This site on a DUF1795 domain-containing protein from Bacteroidota poses a mixed chemical problem: aspartates that need polar partners lie alongside methionine, leucine and phenylalanine side chains that favor burial. The binder is a nanobody, numbered sequentially rather than by an antibody scheme. All structures and outcomes here reflect a prediction model's view, not laboratory measurements.

Target: MRLLPFFLLLCTLASAQGTKIVRDSFSISYPTGWTIDKEDPDYDPDALFSFDSPDGNNMIMFIIMNVPIDGEEMLNQQVTEFQKQLIKNPEITEFTQWGRYTGQGKILKGKLLGLTKGFVRIFVYADDDKSMLVVQQCYDDDFVTLKKDYELMEQSFRFSSDKKK

Starting nanobody: QVQLQESGGGLVQAGDSLRLSCAASGRSIRTYLMGWFRQAPGKEREFVAASFPETHYADSVKGRFTISRNNAKNTVYLQMNSLKPEDTAVYYCVAIGPHARYYFSSDGKREYWGQGTQVTVSS

Structure prediction before any mutation:
């Protein structure tokens, strides 16, 4: 049927949609069913916010600063702190790309709180004007289902200053 | 930021059942690890059960105790069946922030404990 291919194309495109947030310094889309933790007393829609997966088990957090930071020092501090209390003796791997941004990242894989297999993915971006810390925490059993959700947030994130990049 | 209040303890006979409740206030428990610990006289506090994201049990209680939660009521439960004298203890409810964002909280707290409820199992 000649009309079926047209409808199938529209259905596949609709699966990529999410809620778009536009702020002064950035924009991001997050998937349907995810929520912003506005009960966090440190929540700041421009600077410190997180998204929880629909069941609340998994998350991604952003800290956005209008000043440069030492990305290596910041990353190492976070890795040290997470190893103390959240994930002991993790398997650590490195990466440098998050969305369109090049920075410094580590993935800590093991048992979160000594109980359930999962990972913490930490990324730091910094340039002369601004910096960002991204922390993703996901249980292994949930990641296959949530991978596309995390990809939407990662691929859609843009600093407003990146007009012609 | 989370306050916890246990209830449901008491004196029972071996083989009896009890259901403990832990009502939380201050924040939703939806994103918290909710758990139960117990401390018998002269002993260290020991793990009993936890819920997040899945349930976990100490070997000594598997098959007899069941942890459950109702996020809409902000409450966690411990159903204790086939109770033994060895289960005699003060039972504590705990809420533990399992997510990395809780390390960035300005209040500095990741763990919140109730005051405990006594369970006594007589032979």

## R110L

Binder Arg110, in CDR3, hydrogen-bonds to target Gln85 and rests against it. Predicted binding for R110L is weaker than for the starting design. The variant has no reliable pose, perhaps because leucine cannot supply that hydrogen bond.

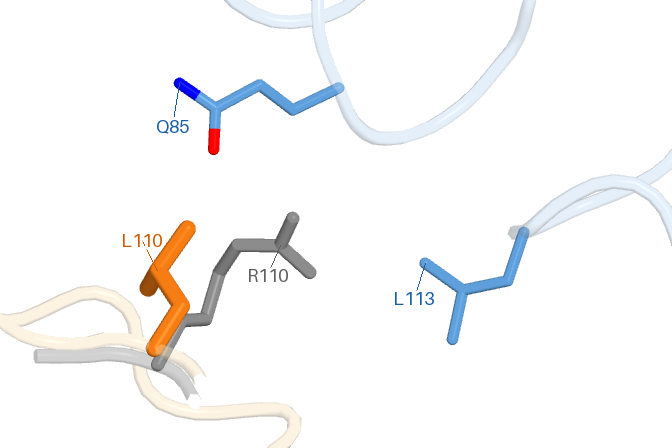
R110L overlaid on the earlier pose near Gln85 and Leu113, with the old side chain gray, the new one orange and target residues blue. These views use one predicted model apiece and draw its polar contacts as dashes; the description keeps to bonds found in a majority of the models.

## F104Y

Binder Phe104, in CDR3, nestles among target Met61, Ile63, Gln78, Phe82 and Leu133. With F104Y, predicted binding goes up, and this becomes the best design so far. Tyrosine keeps the packing and adds a hydrogen bond to target Gln78, which likely outweighs a lost backbone bond between binder Ser28 and target Glu39.

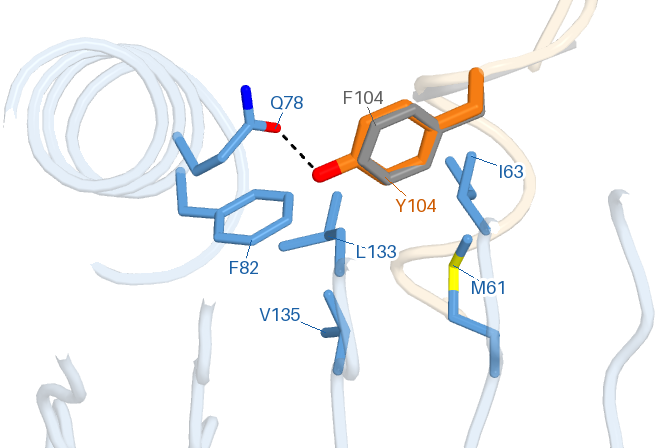
F104Y among target Met61, Ile63, Gln78, Phe82 and Leu133.

## F52W and T55D

In CDR2, binder Phe52 lies against target Gly56, Asn57 and Tyr139, while Thr55 has no lasting contact. Per the model, binding after F52W and T55D moves sharply downward. No dependable pose emerges, and the contacts do not explain why.

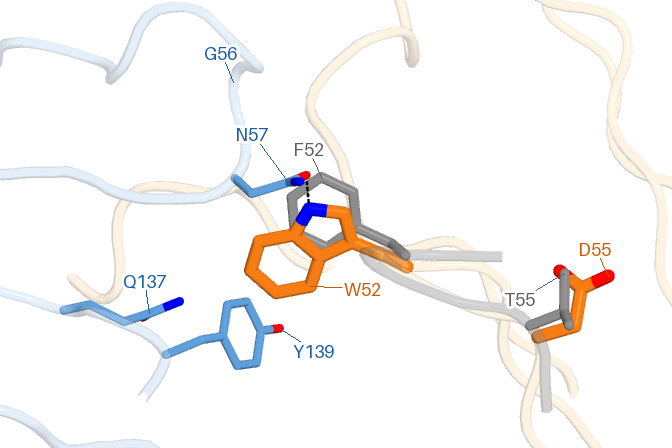
F52W and T55D, with target Gly56, Asn57, Gln137 and Tyr139.

## H56W

Binder His56, in CDR2, leans on target Leu115 and hydrogen-bonds to Thr116. Versus the best design so far, H56W is predicted to be a far weaker binder. Its placement is uncertain; the larger indole may not fit against this strand.

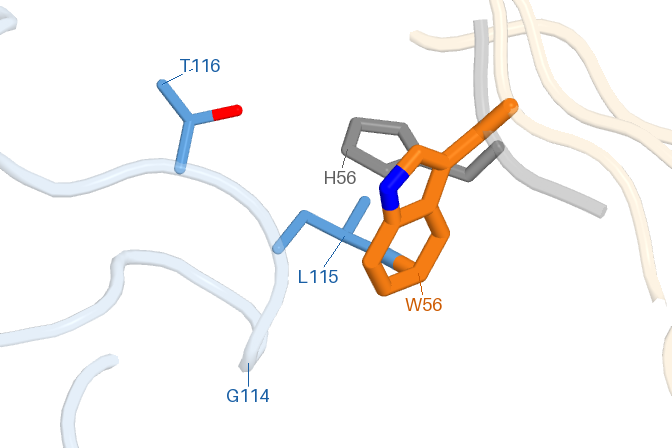
H56W beside target Gly114, Leu115 and Thr116.

## P53R and R101L

Binder Pro53 contacts target Asn57, Thr116 and Tyr139. Binder Arg101, in CDR3, forms salt bridges with target Asp37 and Asp52 and touches Met59 and Met61. If P53R and R101L are introduced, binding is expected to weaken greatly. The model cannot settle on a pose. Leaving the aspartates without their positive partner is a plausible cause, though replacing the compact proline could also matter.

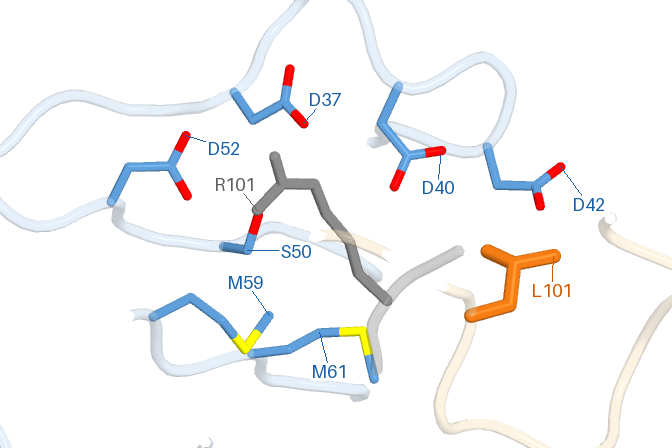
R101L near target Asp37, Asp52, Met59 and Met61.

## S106R

Binder Ser106, in CDR3, hydrogen-bonds to target Asp42 through both side chain and backbone. Predicted binding under S106R is roughly preserved, so serine stays. Arginine keeps the backbone bond, forms a salt bridge with Asp42 and bonds to the backbone of target Pro41. The cost of desolvating and ordering this long side chain may cancel the gain.

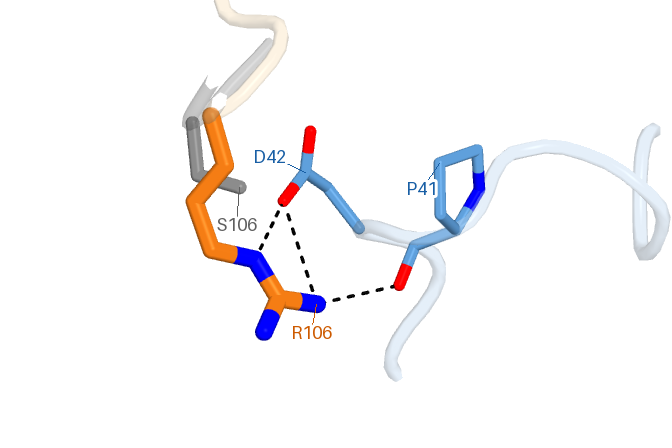
S106R beside target Pro41 and Asp42.

## L33Y

Binder Leu33, in CDR1, only grazes target Leu113 and Leu115. For L33Y, computed binding is far weaker than that of the best design so far. No trustworthy pose results, suggesting that light contact need not mean room for a large polar ring.

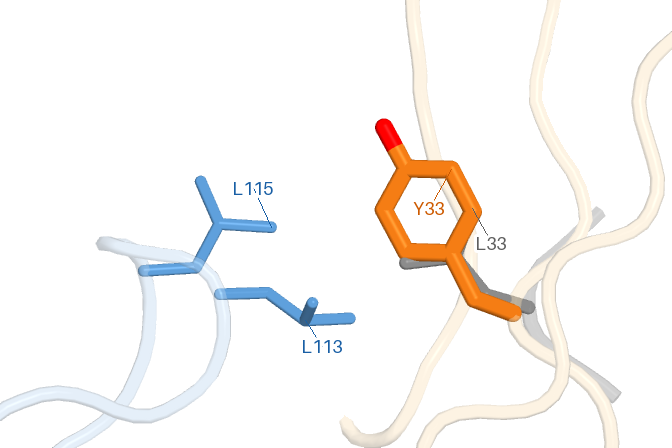
L33Y near target Leu113 and Leu115.

## S28Y and E54L

Binder Ser28 brushes target Glu39, and binder Glu54 brushes target Thr116. With S28Y and E54L, predicted binding drops steeply. The pose is unresolved, and such faint contacts neither explain the drop nor single out a swap.

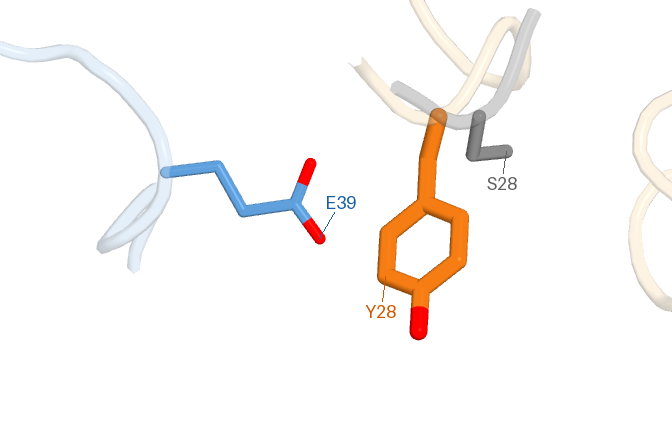
S28Y near target Glu39.

## S105V

Binder Ser105 makes only glancing contact with target Asp42. Modelled binding after S105V moves far downward, with no convincing pose. A branched, nonpolar side chain may disturb CDR3 or sit poorly beside this acidic target loop.

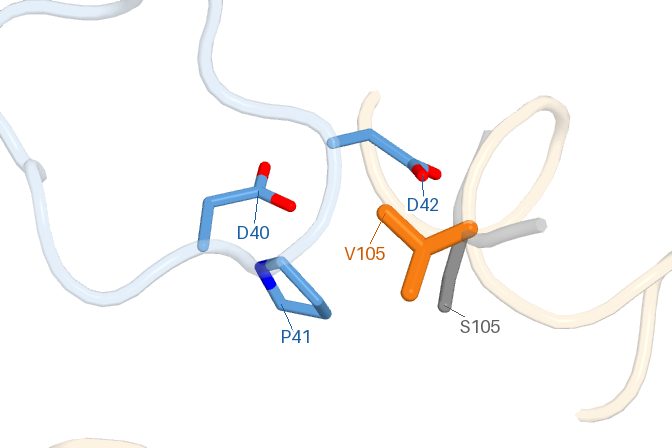
S105V near target Asp40, Pro41 and Asp42.

## R30I

Binder Arg30, in CDR1, hydrogen-bonds to target Thr35 and the backbone of target Pro54. R30I is predicted to bind much more weakly than the best design so far. The model finds no firm placement, plausibly because isoleucine lacks arginine's reach and hydrogen-bond donors.

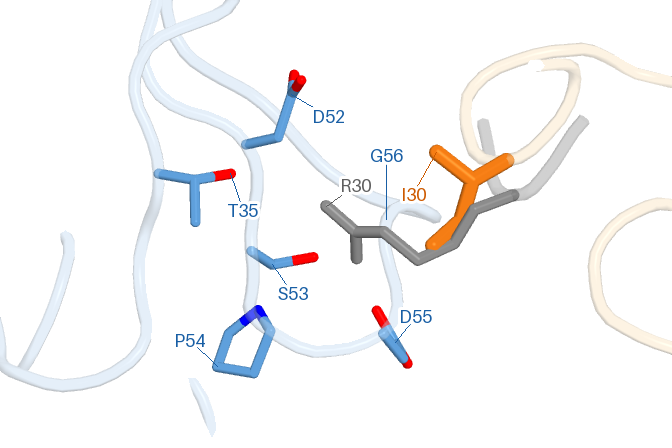
R30I near target Thr35, Asp52 and Pro54.

## F52W, P98A and R110Y

Binder Phe52 sits against target Gly56, Asn57 and Tyr139. The backbone of binder Pro98 bonds to target Gln137, and binder Arg110 engages target Gln85. If F52W, P98A and R110Y are introduced, binding is expected to improve, and all three carry forward.

Trp52 keeps the packing and adds a hydrogen bond to Tyr139, while Ala98 retains the backbone bond. Tyr110 both packs against Gln85 and hydrogen-bonds to it, which leucine could not do. Elsewhere, binder Arg30 gains a salt bridge with target Asp52, and binder Arg27 loses one with target Asp37. No single swap can take the credit, but tryptophan at 52 is evidently tolerated in this setting.

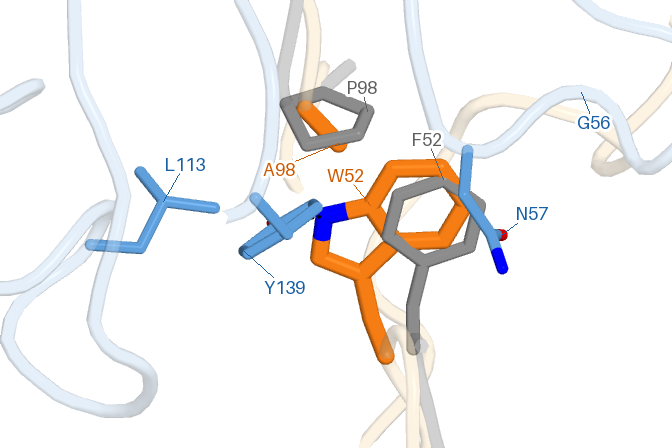
F52W and P98A, with target Gly56, Asn57, Leu113 and Tyr139.

## E54L and Y103S

Binder Glu54 now hydrogen-bonds to target Thr116. Binder Tyr103 covers target Phe82 and Leu86 and bonds to the latter's backbone. Predicted binding under E54L and Y103S is severely impaired, and no clear pose remains. Removing the aromatic cover is a likely cause, but E54L appears in the earlier large drop too and may contribute.

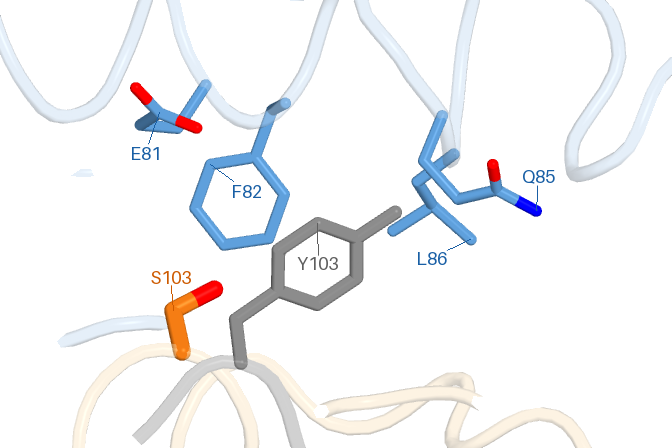
Y103S near target Phe82, Gln85 and Leu86.

## T55D and S106G

Binder Thr55 has no steady partner, while binder Ser106 still bonds to target Asp42. With T55D and S106G, computed binding is stronger, making this the best design so far.

Asp55 stays clear of the target, and Gly106 just skims target Glu81. Binder Tyr104 now bonds to Asp42 and reaches target Leu48, while binder Arg101 loses its methionine contacts. Glycine may let CDR3 resettle, though neither swap is isolated. Trp52 and Asp55 now coexist, so their earlier poor showing seems to depend on context or on prediction variability.

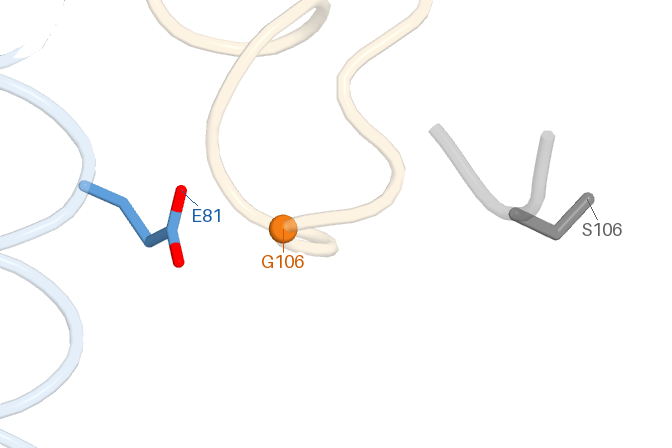
S106G near target Glu81, with the old binder overlaid on the new pose.

## A98S

Binder Ala98 bonds through its backbone to target Gln137. With A98S, predicted binding goes down, so alanine stays. The bond survives and a few contacts appear elsewhere, so the contacts do not explain the loss. An unpaired hydroxyl near target Leu113 is one possibility.

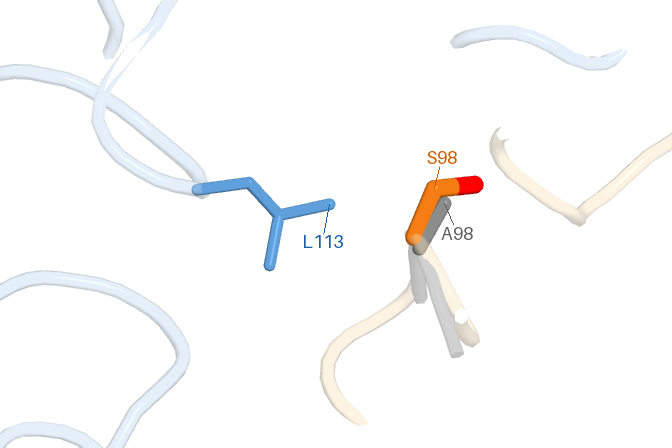
A98S near target Leu113.

## R27Y, I96P and A100L

Binder Arg27 lightly touches target Glu39, Asp40 and Pro41, as binder Ile96 does target Gln85 and Leu113. Binder Ala100 sits against target Phe82, with its backbone bonded to Gln137. Modelled binding after R27Y, I96P and A100L falls sharply, leaving no credible pose. Proline could distort the base of CDR3, or leucine could crowd the interface, but the effects cannot be separated.

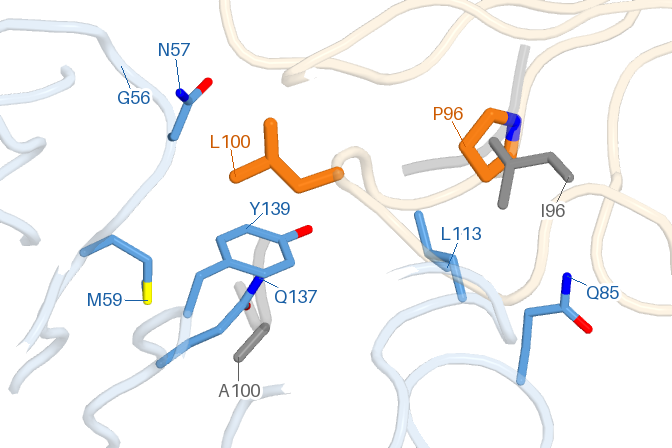
A100L and I96P overlaid on the earlier pose, with target Met59, Gln85, Leu113 and Gln137.

## What the predictions favor

The best design overall carries F52W, T55D, P98A, F104Y, S106G and R110Y. It is predicted to bind far better than the start, with moderate confidence in its interface.

Final nanobody: QVQLQESGGGLVQAGDSLRLSCAASGRSIRTYLMGWFRQAPGKEREFVAASWPEDHYADSVKGRFTISRNNAKNTVYLQMNSLKPEDTAVYYCVAIGAHARYYYSGDGKYEYWGQGTQVTVSS

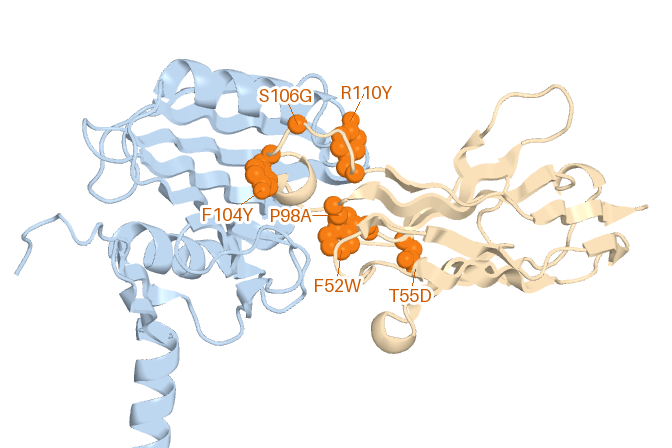
The final complex, with the target pale blue, the binder pale orange and changed side chains as orange spheres.

The predictions favor aromatics that can also hydrogen-bond. Binder Tyr104 covers target Leu48, Met61, Ile63 and Phe82 while bonding to Asp42, and binder Tyr103 lies across target Phe82, Gln85 and Leu86. Binder Trp52 meets target Asn57 and Tyr139, and position 110 seems to need a polar group near target Gln85.

Arginines at binder positions 30 and 101 serve the acidic patch around target Asp37 and Asp52. Alanines suit binder positions 98 and 100, whose backbones bond to target Gln137, and glycine is compatible with 106, where an added salt bridge brings no predicted gain.

The predictions disfavor aliphatic replacements for binder Arg30, Ser105 or Arg110, bulky aromatics in place of Leu33 or His56, and serine at 98. Changing binder Pro53, Glu54, Ala100, Arg101 or Tyr103 also looks risky, though that evidence comes only from combined swaps.